# Antibody changes against a DUF2249 domain-containing protein

Target, a DUF2249 domain-containing protein from unclassified Gammaproteobacteria: MRAKEITLDACDLEPPEPYELATAALKNLQPGEYVRLLIPRQPRILYPWLAEHSFMATTRRINDELFEIFIWAGHDTDTGSEINHMLK

Starting antibody Fv: VH: DVQLQESGPGLVKPSQSLSLTCSVTGYSITSGYGWSWIRQFPGNKLEWMGYISYKGRPYFNPSLKSRFSITRDTSKNQFFLKLNSVTTEDTATYYCTRLDGVDNLFDFWGQGTSVTVSS VL: DIQLTQTTSSLSASLGDRVTISCRASQDIERFLNWYQQKPDGTVKLLIYYSKMLESGVPSRFTASGSGRDYSLAISNLEQEDIATYFCQQGYRSVRTFGGGTKLEIK

The two are predicted to dock like this:
């Protein structure tokens, strides 16, 4: 079964909008869903926020100005396994 | 390492324009961060004025009167503040800073340049 | 705009002491609070982000905490180089605002 991606593009957003967009989507995250967040730099604050709210994340650098952050619920191990396989 | 350096006049007469330059080395101003001006008044109060994004879009503190602009020259890796019609209330130390656009914080600061507005 | 209040404008302590600097926000800022150090020569660096996270290269004797409206920065084992003014800053709204600063002096 393929997990469902929610793509969020935050590259043109003014802070704090990237966090507002990401956290709103994550608060509504359903089983079998994950967020793919596009940002221009790796965040400092998002990662501790994710850990404190029981989310897992894997980050892929696309280039010097674009990063992908894949985010899923920590208890949704099937979704996490699909993401890790996809990124291999 | 990323370094920011302010330059410009230290003394400006009332009603004139204040023009400041921030020269950035060690990082491209087009690469994913914002580039901001912050001023510190006598008595230590800090005020964020605005920033220019890595795509060249300016954003301003809405609490300030629209007397200034923020622009850049990507070929020189510089960004600028121009403040029109200055008064003695604009006397401050002006810092250029890097705004982390994702985390909403200022992770690199210039040395600061003191500007006095006086007759 | 969100106001940040540092009620102590100046404090004095001895080498080796522990001091605490407070910052209170006019509303809940959900830990989006950062701390900066301004040295006497005017140079500024980021110390703490997101209420308690230590910026790279900052000594572990700096710690911080807080949530809601109330935040604090603590410095243990005070050293001469810690003579500075400390500012809090909120990143909760797009209009970034700072506290008034707390000047630390060493007797």
């Amino acid at each position: 079964m393929r997990a469902k991606e929610i793509t969020l593009d935050a590259c043109d957003l003014e802070p704090p909008e990237p966090y507002e967009l990401a956290t709103a989507a994550l608060k509504n995250l359903q089983p079998g869903e994950y967020v793919r967040l596009l940002i221009p730099r790796q965040p400092r604050i998002l990662y501790p926020w994710l850990a404190e709210h029981s989310f897992m994340a894997t980050t892929r650098r696309i280039n010097d100005e674009l990063f992908e952050i894949f985010i899923w619920a920590g208890h949704d191990t099937d979704t996490g396994s699909e993401i890790n396989h996809m990124l291999k | 390492d990323v370094q920011l350096q302010e330059s410009g006049p230290g003394l400006v007469k009332p009603s004139q324009s204040l023009s400041l330059t921030c020269s950035v080395t060690g990082y491209s101003i087009t690469s994913g961060y914002g580039w901001s001006w912050i001023r510190q008044f006598p008595g230590n109060k800090l005020e964020w004025m605005g920033y220019i994004s890595y795509k060249g879009r300016p954003y301003f503190n809405p609490s300030l009167k629209s007397r200034f602009s923020i622009t850049r020259d990507t070929s020189k890796n510089q960004f600028f503040l121009k403040l029109n019609s200055v008064t003695t209330e604009d006397t401050a130390t002006y810092y250029c800073t890097r705004l982390d656009g994702v985390d909403n914080l200022f992770d690199f600061w210039g040395q600061g340049t003191s500007v006095t507005v006086s007759s | 705009d969100i106001q940040l209040t540092q009620t102590t404008s100046s404090l004095s302590a001895s080498l080796g002491d522990r001091v605490t600097i407070s910052c209170r926000a006019s509303q809940d800022i959900e830990r989006f609070l950062n701390w900066y150090q301004q040295k006497p020569d005017g140079t500024v660096k980021l110390l703490i982000y997101y209420s308690k996270m230590l910026e790279s290269g900052v000594p572990s004797r700096f710690t911080a905490s807080g949530s809601g409206r109330d935040y604090s920065l603590a410095i243990s084992n005070l050293e001469q180089e810690d003579i500075a003014t400390y500012f809090c800053q909120q990143g909760y709204r797009s209009v970034r605002t700072f506290g008034g600063g707390t000047k630390l002096e060493i007797k």

The structures and binding changes described here were a model's predictions, not experimental observations. Antibody residues carry HC (heavy chain) or LC (light chain) and are numbered sequentially along each chain; residues without a chain label belong to the target.

The site spanned an acidic, proline-rich target loop (Cys11 to Pro16), a basic loop (Pro40 to Arg44) and a helical patch containing Ile45, Pro48, Trp49 and Glu52. Initially, CDR-H2 faced Asp12 and Glu14, while CDR-H3 reached both Pro15 and the basic loop. Acidic residues from both chains surrounded Arg44, and the light chain covered the helical patch.

Each mutant was compared with the parent sequence, meaning the best design up to that point.

## HC Val102Ile

HC Val102Ile, in CDR-H3, was predicted to be tolerated, with no clear gain. Valine had rested on target Pro43, and the longer isoleucine also reached Pro18, Ile39, Pro40 and Arg41. There appeared to be room for the extra methyl group, but broader contact did not bring an advantage. The parent sequence was kept.

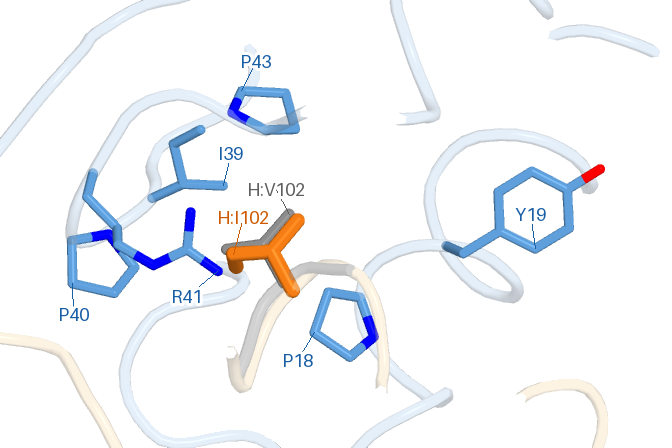
HC Val102Ile near target Pro18, Ile39, Pro40, Arg41 and Pro43, with the old side chain gray, the new one orange and target residues blue. Only one of the repeated predictions is pictured each time, with dashes for its possible hydrogen bonds; some don't hold up in repeat predictions, and the text doesn't count them.

## LC Tyr49His

The framework change LC Tyr49His was predicted to be severely damaging and was discarded. Tyrosine had lain against target Arg44. Histidine is smaller and more polar, but the mutant could not be placed reliably on the target, so its contacts offered no explanation.

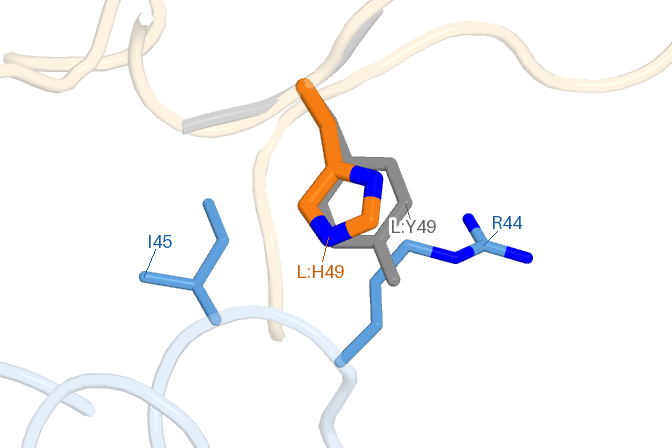
LC Tyr49His with target Arg44 and Ile45.

## LC Phe32Tyr

With LC Phe32Tyr in CDR-L1, predicted affinity was essentially unchanged. Both rings leaned on target Ile45, and the added hydroxyl found no hydrogen-bond partner on the target. The parent sequence retained phenylalanine.

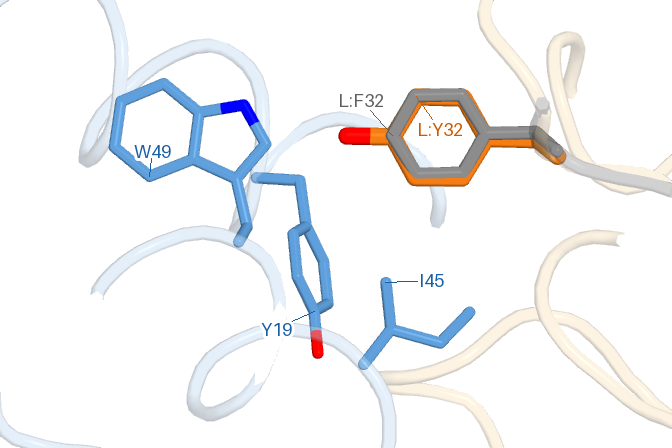
LC Phe32Tyr with target Tyr19, Ile45 and Trp49.

## HC Asn104Tyr

HC Asn104Tyr, in CDR-H3, was predicted to destabilize the complex. Asparagine had touched target Pro15; tyrosine added Pro16 and hydrogen bonds to the backbone of Pro16 and Glu17. LC Arg93 gained a salt bridge to Glu20, while LC Arg96 lost its hydrogen bond to the Pro15 backbone. The bulky ring may have unsettled the fit around this loop, and the change was dropped.

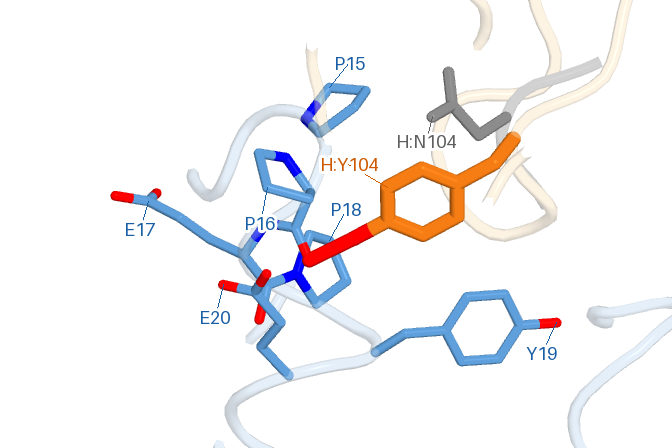
HC Asn104Tyr beside target Pro15 through Glu20.

## HC Gly101Thr

HC Gly101Thr was predicted to be advantageous. This CDR-H3 glycine had only grazed target Pro15 and Pro18, whereas threonine packed against Pro15. HC Val102 also reached Pro40, and HC Arg98 no longer sat close to the similarly charged Arg44. A small branched side chain plausibly filled a gap and steadied the loop. This mutant became the parent sequence.

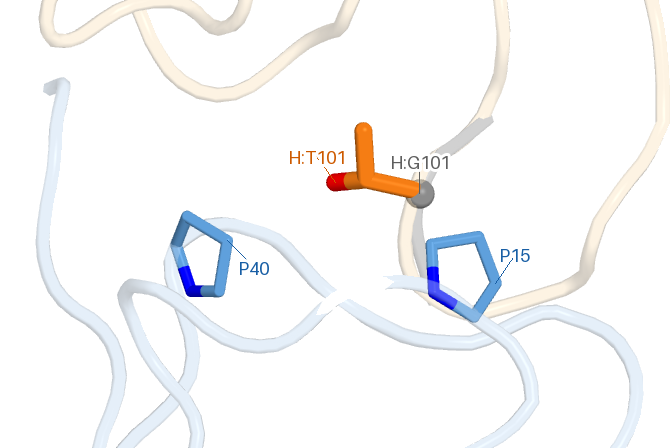
HC Gly101Thr with target Pro15 and Pro40.

## LC Tyr92Ala

The CDR-L3 mutant LC Tyr92Ala was superior by the score. Neither side chain did more than brush target Pro16, but LC Arg96 now formed a salt bridge with Glu14. The benefit was probably indirect, perhaps because removing the ring let the loop settle differently. Alanine was carried forward.

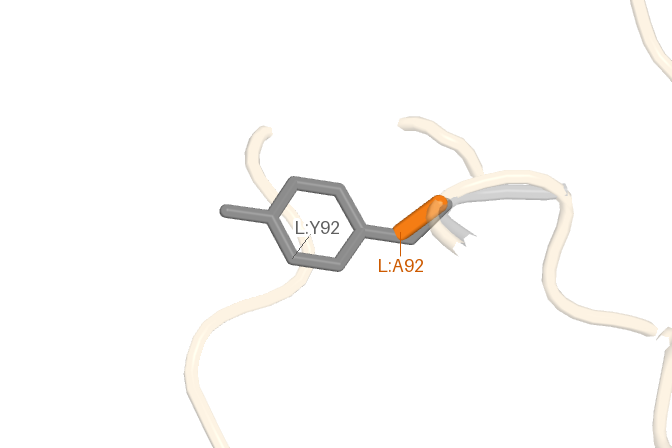
LC Tyr92Ala, with no target residue near enough to be drawn.

## LC Arg96Pro

Predicted affinity was far lower with LC Arg96Pro, also in CDR-L3. Arginine had paired with target Glu14 and hydrogen-bonded to the Pro15 backbone; proline made no lasting contact. The heavy chain also lost packing on Cys11, Glu14 and Pro15. Those wider losses suggested that proline, which constrains the backbone, had disturbed how both chains met the acidic loop. Arginine stayed.

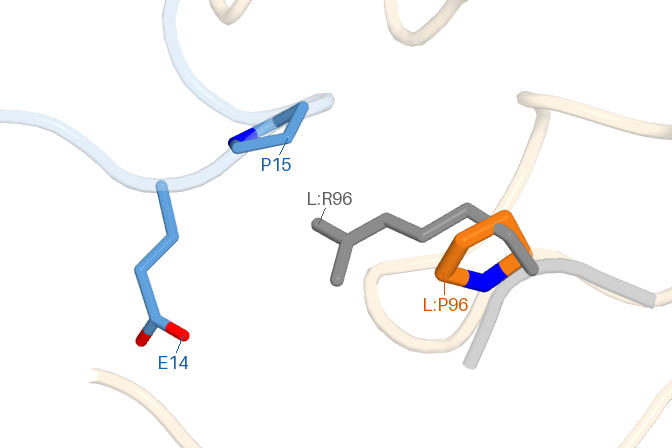
LC Arg96Pro with target Glu14 and Pro15.

## LC Phe32Leu and LC Arg96Lys

Together, LC Phe32Leu and LC Arg96Lys were predicted to stabilize the complex. Leucine kept the packing on target Tyr19 and Ile45 that phenylalanine had in the parent sequence. Lysine gave up arginine's salt bridge and hydrogen bond and only skimmed Pro15, so those interactions were apparently dispensable. New hydrogen bonds joined HC Tyr33 to Arg41 and LC Tyr50 to Glu52. Neither change could be credited separately, and both entered the parent sequence.

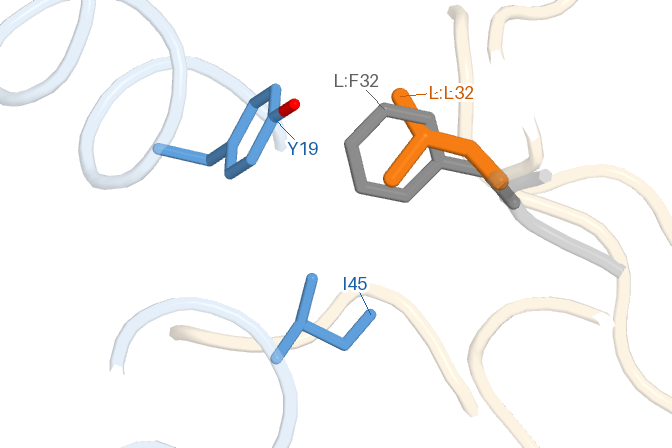
LC Phe32Leu with target Tyr19 and Ile45.

## LC Leu32Ile and LC Tyr49Pro

The pair LC Leu32Ile and LC Tyr49Pro was predicted to be tolerated, though no better. Isoleucine still covered target Tyr19 and Ile45, and proline still touched Arg44. Contacts around that arginine were exchanged: HC Asp103 and LC Met53 gained them as HC Leu105 and HC Asp107 lost them. An aromatic ring at LC position 49 therefore seemed unnecessary here, leaving the histidine result unexplained. Neither change was kept.

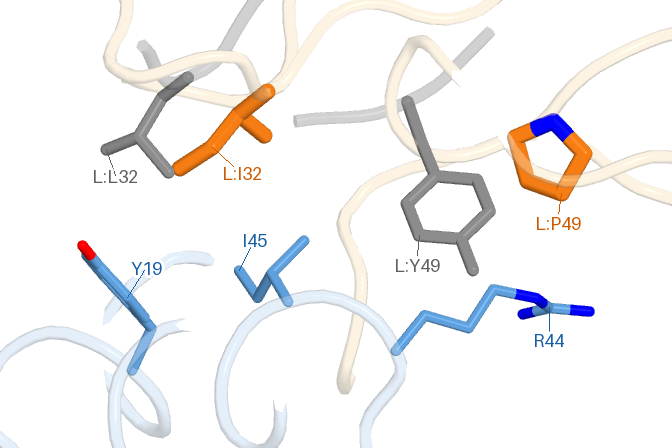
LC Leu32Ile and LC Tyr49Pro with target Tyr19, Arg44 and Ile45.

## HC Tyr33Phe

HC Tyr33Phe, in CDR-H1, left predicted affinity about level. Phenylalanine preserved the packing on target Arg41 but lacked the hydroxyl to hydrogen-bond with it. That bond seemed to contribute little, as is common where water competes for polar groups. Tyrosine remained in the parent sequence.

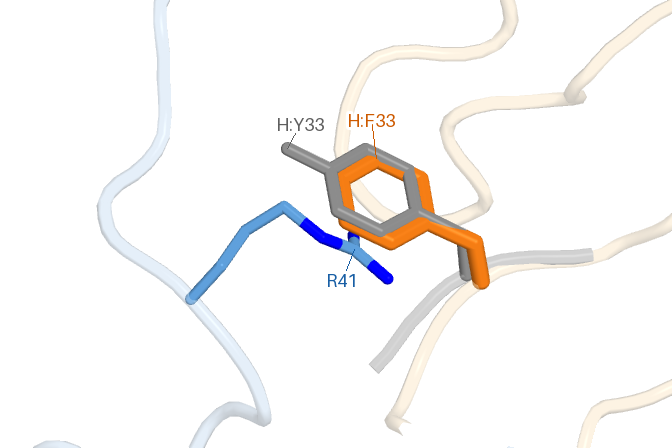
HC Tyr33Phe with target Arg41.

## HC Asp103Ser and LC Lys96Pro

Combining HC Asp103Ser with LC Lys96Pro was predicted to be highly damaging. In CDR-H3, serine preserved aspartate's hydrogen bonds to the backbone of target Arg44 and Ile45 but lost packing on Pro43 and Arg44. Proline again made no stable contact, and HC Arg98 returned to the vicinity of Arg44. Proline's earlier result made it a suspect, although serine may have contributed. Both were rejected.

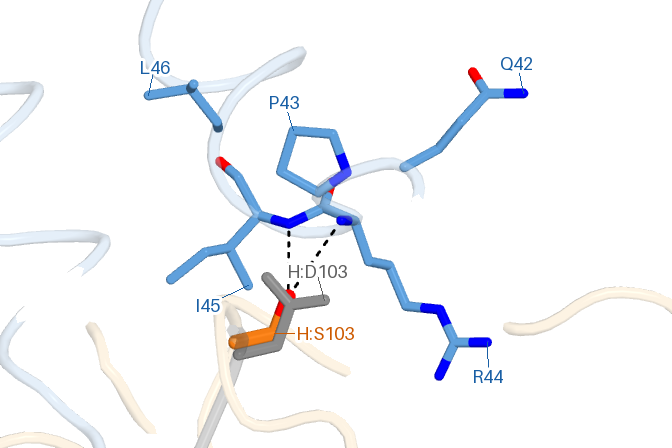
HC Asp103Ser with target Gln42 through Leu46.

## HC Tyr51Glu and HC Tyr59Arg

The CDR-H2 mutant carrying HC Tyr51Glu and HC Tyr59Arg was inferior by the score. Arginine kept tyrosine's packing on target Glu14 and added a salt bridge. Glutamate, however, lost the other tyrosine's packing on Glu14 and Pro15, and HC Thr101 also slipped off Pro15. Reduced packing and a new negative charge near an acidic loop may have outweighed the ion pair. The parent sequence kept both tyrosines.

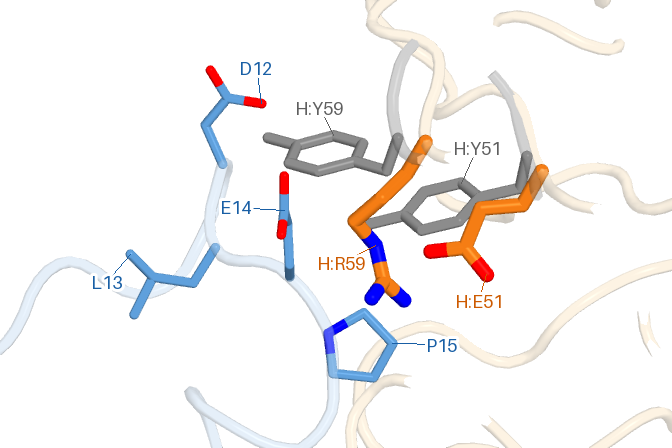
HC Tyr51Glu and HC Tyr59Arg with target Asp12 through Pro15.

## HC Asp103Glu and LC Tyr50Arg

HC Asp103Glu with LC Tyr50Arg gave lower predicted affinity. Glutamate held the backbone hydrogen bonds to target Arg44 and Ile45 but lost Pro43. In CDR-L2, arginine still packed on Ile45 and Pro48, added a hydrogen bond to the Ile45 backbone and formed a salt bridge with Glu52. Meanwhile HC Asp100 lost its salt bridge to Arg44. The longer side chains may have displaced neighboring interactions, and the pair was set aside.

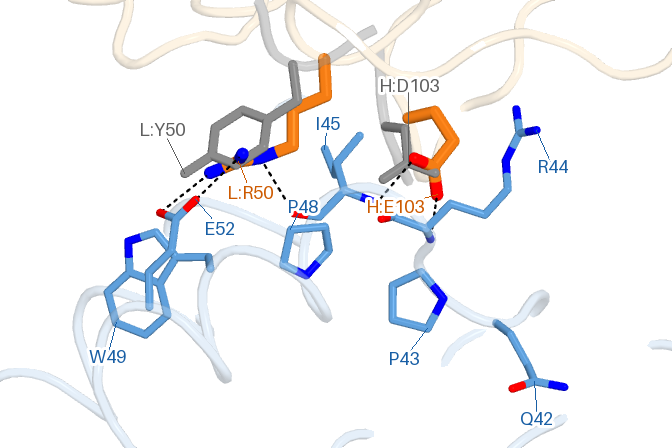
HC Asp103Glu and LC Tyr50Arg with target Pro43, Arg44, Ile45, Pro48 and Glu52.

## LC Arg31His and LC Ser94Val

LC Arg31His plus LC Ser94Val was predicted to be neutral. The CDR-L1 histidine lost arginine's salt bridge to target Glu52, but LC Lys52 formed one instead, possibly compensating. In CDR-L3, valine touched Glu14 as serine had. The parent sequence was unchanged.

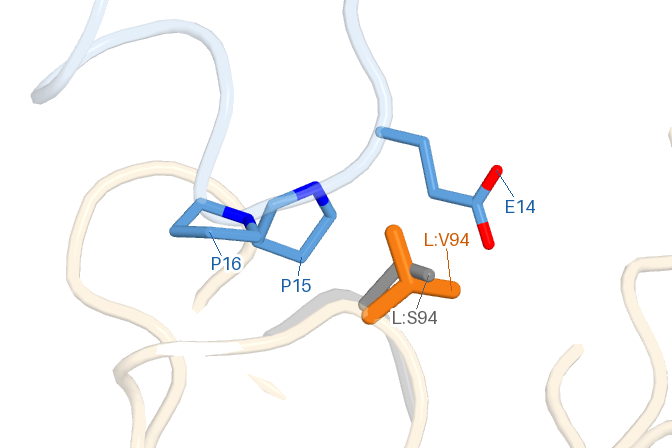
LC Ser94Val with target Glu14, Pro15 and Pro16.

## LC Leu32Ser

On its own, LC Leu32Ser was predicted to be damaging. Leucine had packed against target Tyr19 and Ile45, while serine held neither, and LC Tyr50 lost its hydrogen bond to Glu52. Since phenylalanine, tyrosine and isoleucine had also been accommodated here, serine was probably too small and polar for this hydrophobic patch. Leucine was retained.

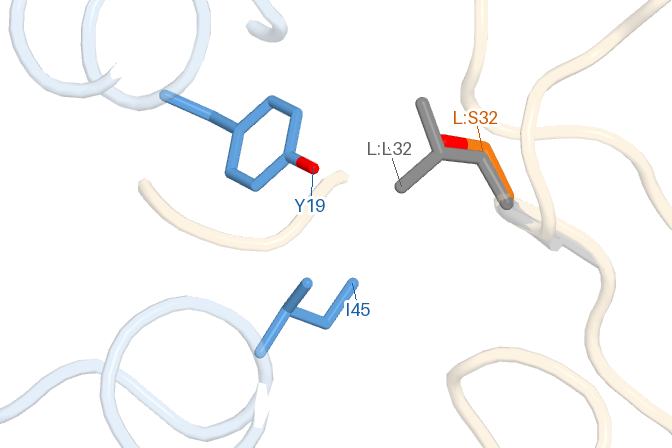
LC Leu32Ser with target Tyr19 and Ile45.

## HC Thr101Ser and LC Leu32Arg

HC Thr101Ser and LC Leu32Arg were jointly predicted to destabilize the complex. Without threonine's methyl group, serine made only glancing contact with target Pro15 and its neighbors. Arginine kept Tyr19 and paired with Glu20 but left Ile45. Both changes gave up nonpolar packing, so either could have been responsible, and neither was adopted.

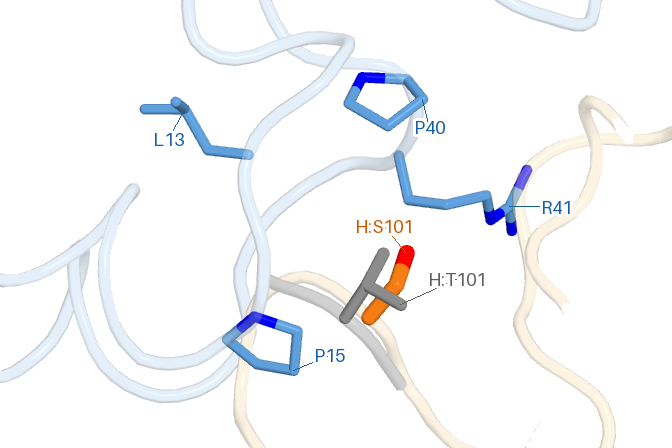
HC Thr101Ser with target Leu13, Pro15, Pro40 and Arg41.

## HC Asp100Glu and HC Thr101Trp

The CDR-H3 mutant with HC Asp100Glu and HC Thr101Trp was markedly inferior by the score. Aspartate had bridged target Arg41 and Arg44, whereas glutamate held only Arg44. Tryptophan left Pro15 to pack on Leu13, Glu14 and Pro40 and hydrogen-bond to the Leu13 backbone. HC Val102 also lost contact with Arg41. Enlarging adjacent residues may have overcrowded the space between the target loops, and the parent sequence stood.

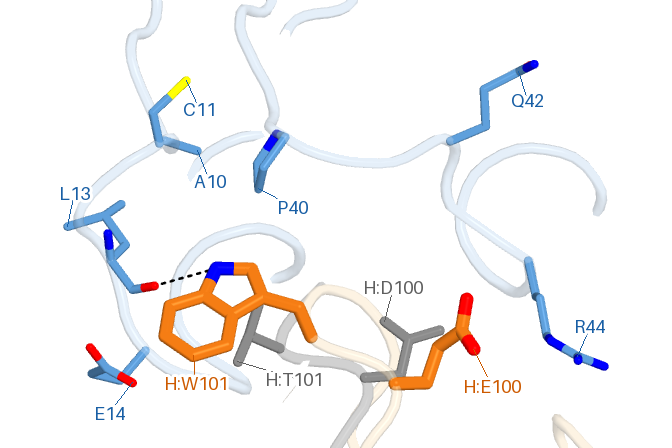
HC Asp100Glu and HC Thr101Trp with target Leu13, Glu14, Pro40 and Arg44.

## HC Gly32Thr and HC Val102Ile

Predicted affinity was higher with HC Gly32Thr and HC Val102Ile. The CDR-H1 glycine had scarcely reached the target. Threonine packed on Pro40, Arg41 and Glu65, and hydrogen-bonded to Arg41 through both its backbone and side chain. Isoleucine added Ile39 to valine's contacts. Across the site, HC Tyr51 and HC Tyr59 gained hydrogen bonds to Glu14, and HC Lys55 paired with Asp12.

Isoleucine alone had been neutral in the starting design, which hinted at a role for threonine, but threonine was never tested separately. Both changes were kept.

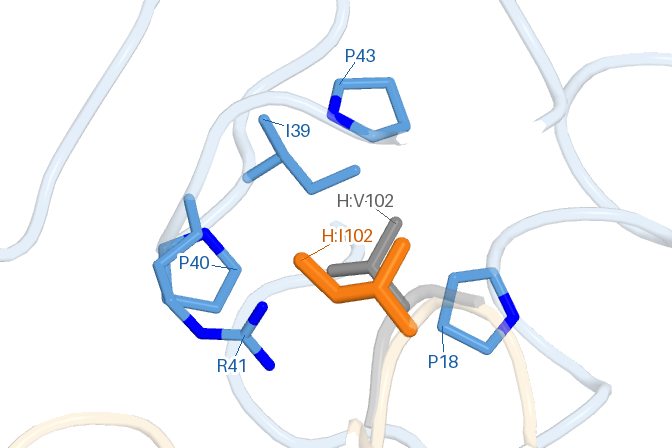
HC Val102Ile with target Pro18, Ile39, Pro40, Arg41 and Pro43.

## The final design

Best sequence overall: VH: DVQLQESGPGLVKPSQSLSLTCSVTGYSITSTYGWSWIRQFPGNKLEWMGYISYKGRPYFNPSLKSRFSITRDTSKNQFFLKLNSVTTEDTATYYCTRLDTIDNLFDFWGQGTSVTVSS VL: DIQLTQTTSSLSASLGDRVTISCRASQDIERLLNWYQQKPDGTVKLLIYYSKMLESGVPSRFTASGSGRDYSLAISNLEQEDIATYFCQQGARSVKTFGGGTKLEIK

This design carried HC Gly32Thr, HC Gly101Thr, HC Val102Ile, LC Phe32Leu, LC Tyr92Ala and LC Arg96Lys. Its predicted affinity was far higher than that of the starting design, and its interface was modelled with confidence.

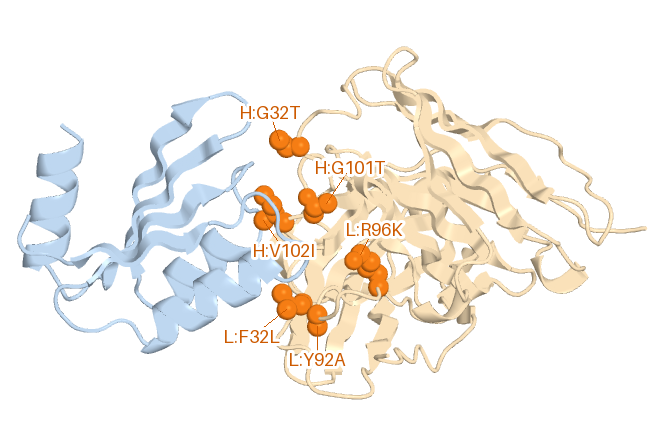
The final complex, with the target pale blue, the antibody pale orange and the changed side chains as orange spheres.

## What the predictions favored at this site

At the basic loop, the predictions favored short acidic side chains. HC Asp100 bridged target Arg41 and Arg44, while HC Asp103 hydrogen-bonded to the backbone of Arg44 and Ile45. Every mutant replacing either aspartate fared worse, although each carried another change. HC Asp107 and LC Glu55 also paired with Arg44 but were not varied.

Around target Pro15 and the stretch from Ile39 to Pro43, the preference was for compact, branched residues: threonine at HC positions 32 and 101, and valine or isoleucine at HC position 102. The Tyr19 and Ile45 patch called for a sizeable hydrophobic side chain at LC position 32. The best design also retained HC Tyr51 and HC Tyr59 at Glu14, HC Lys55 at Asp12 and LC Tyr50 on the helical patch, and had a small alanine at LC position 92.

The predictions argued against proline at LC position 96, histidine at LC position 49, serine at LC position 32 and, less cleanly, large aromatic residues at HC positions 101 and 104. New salt bridges did not rescue mutants that gave up close packing, so the models favored preserving the fit before adding charge.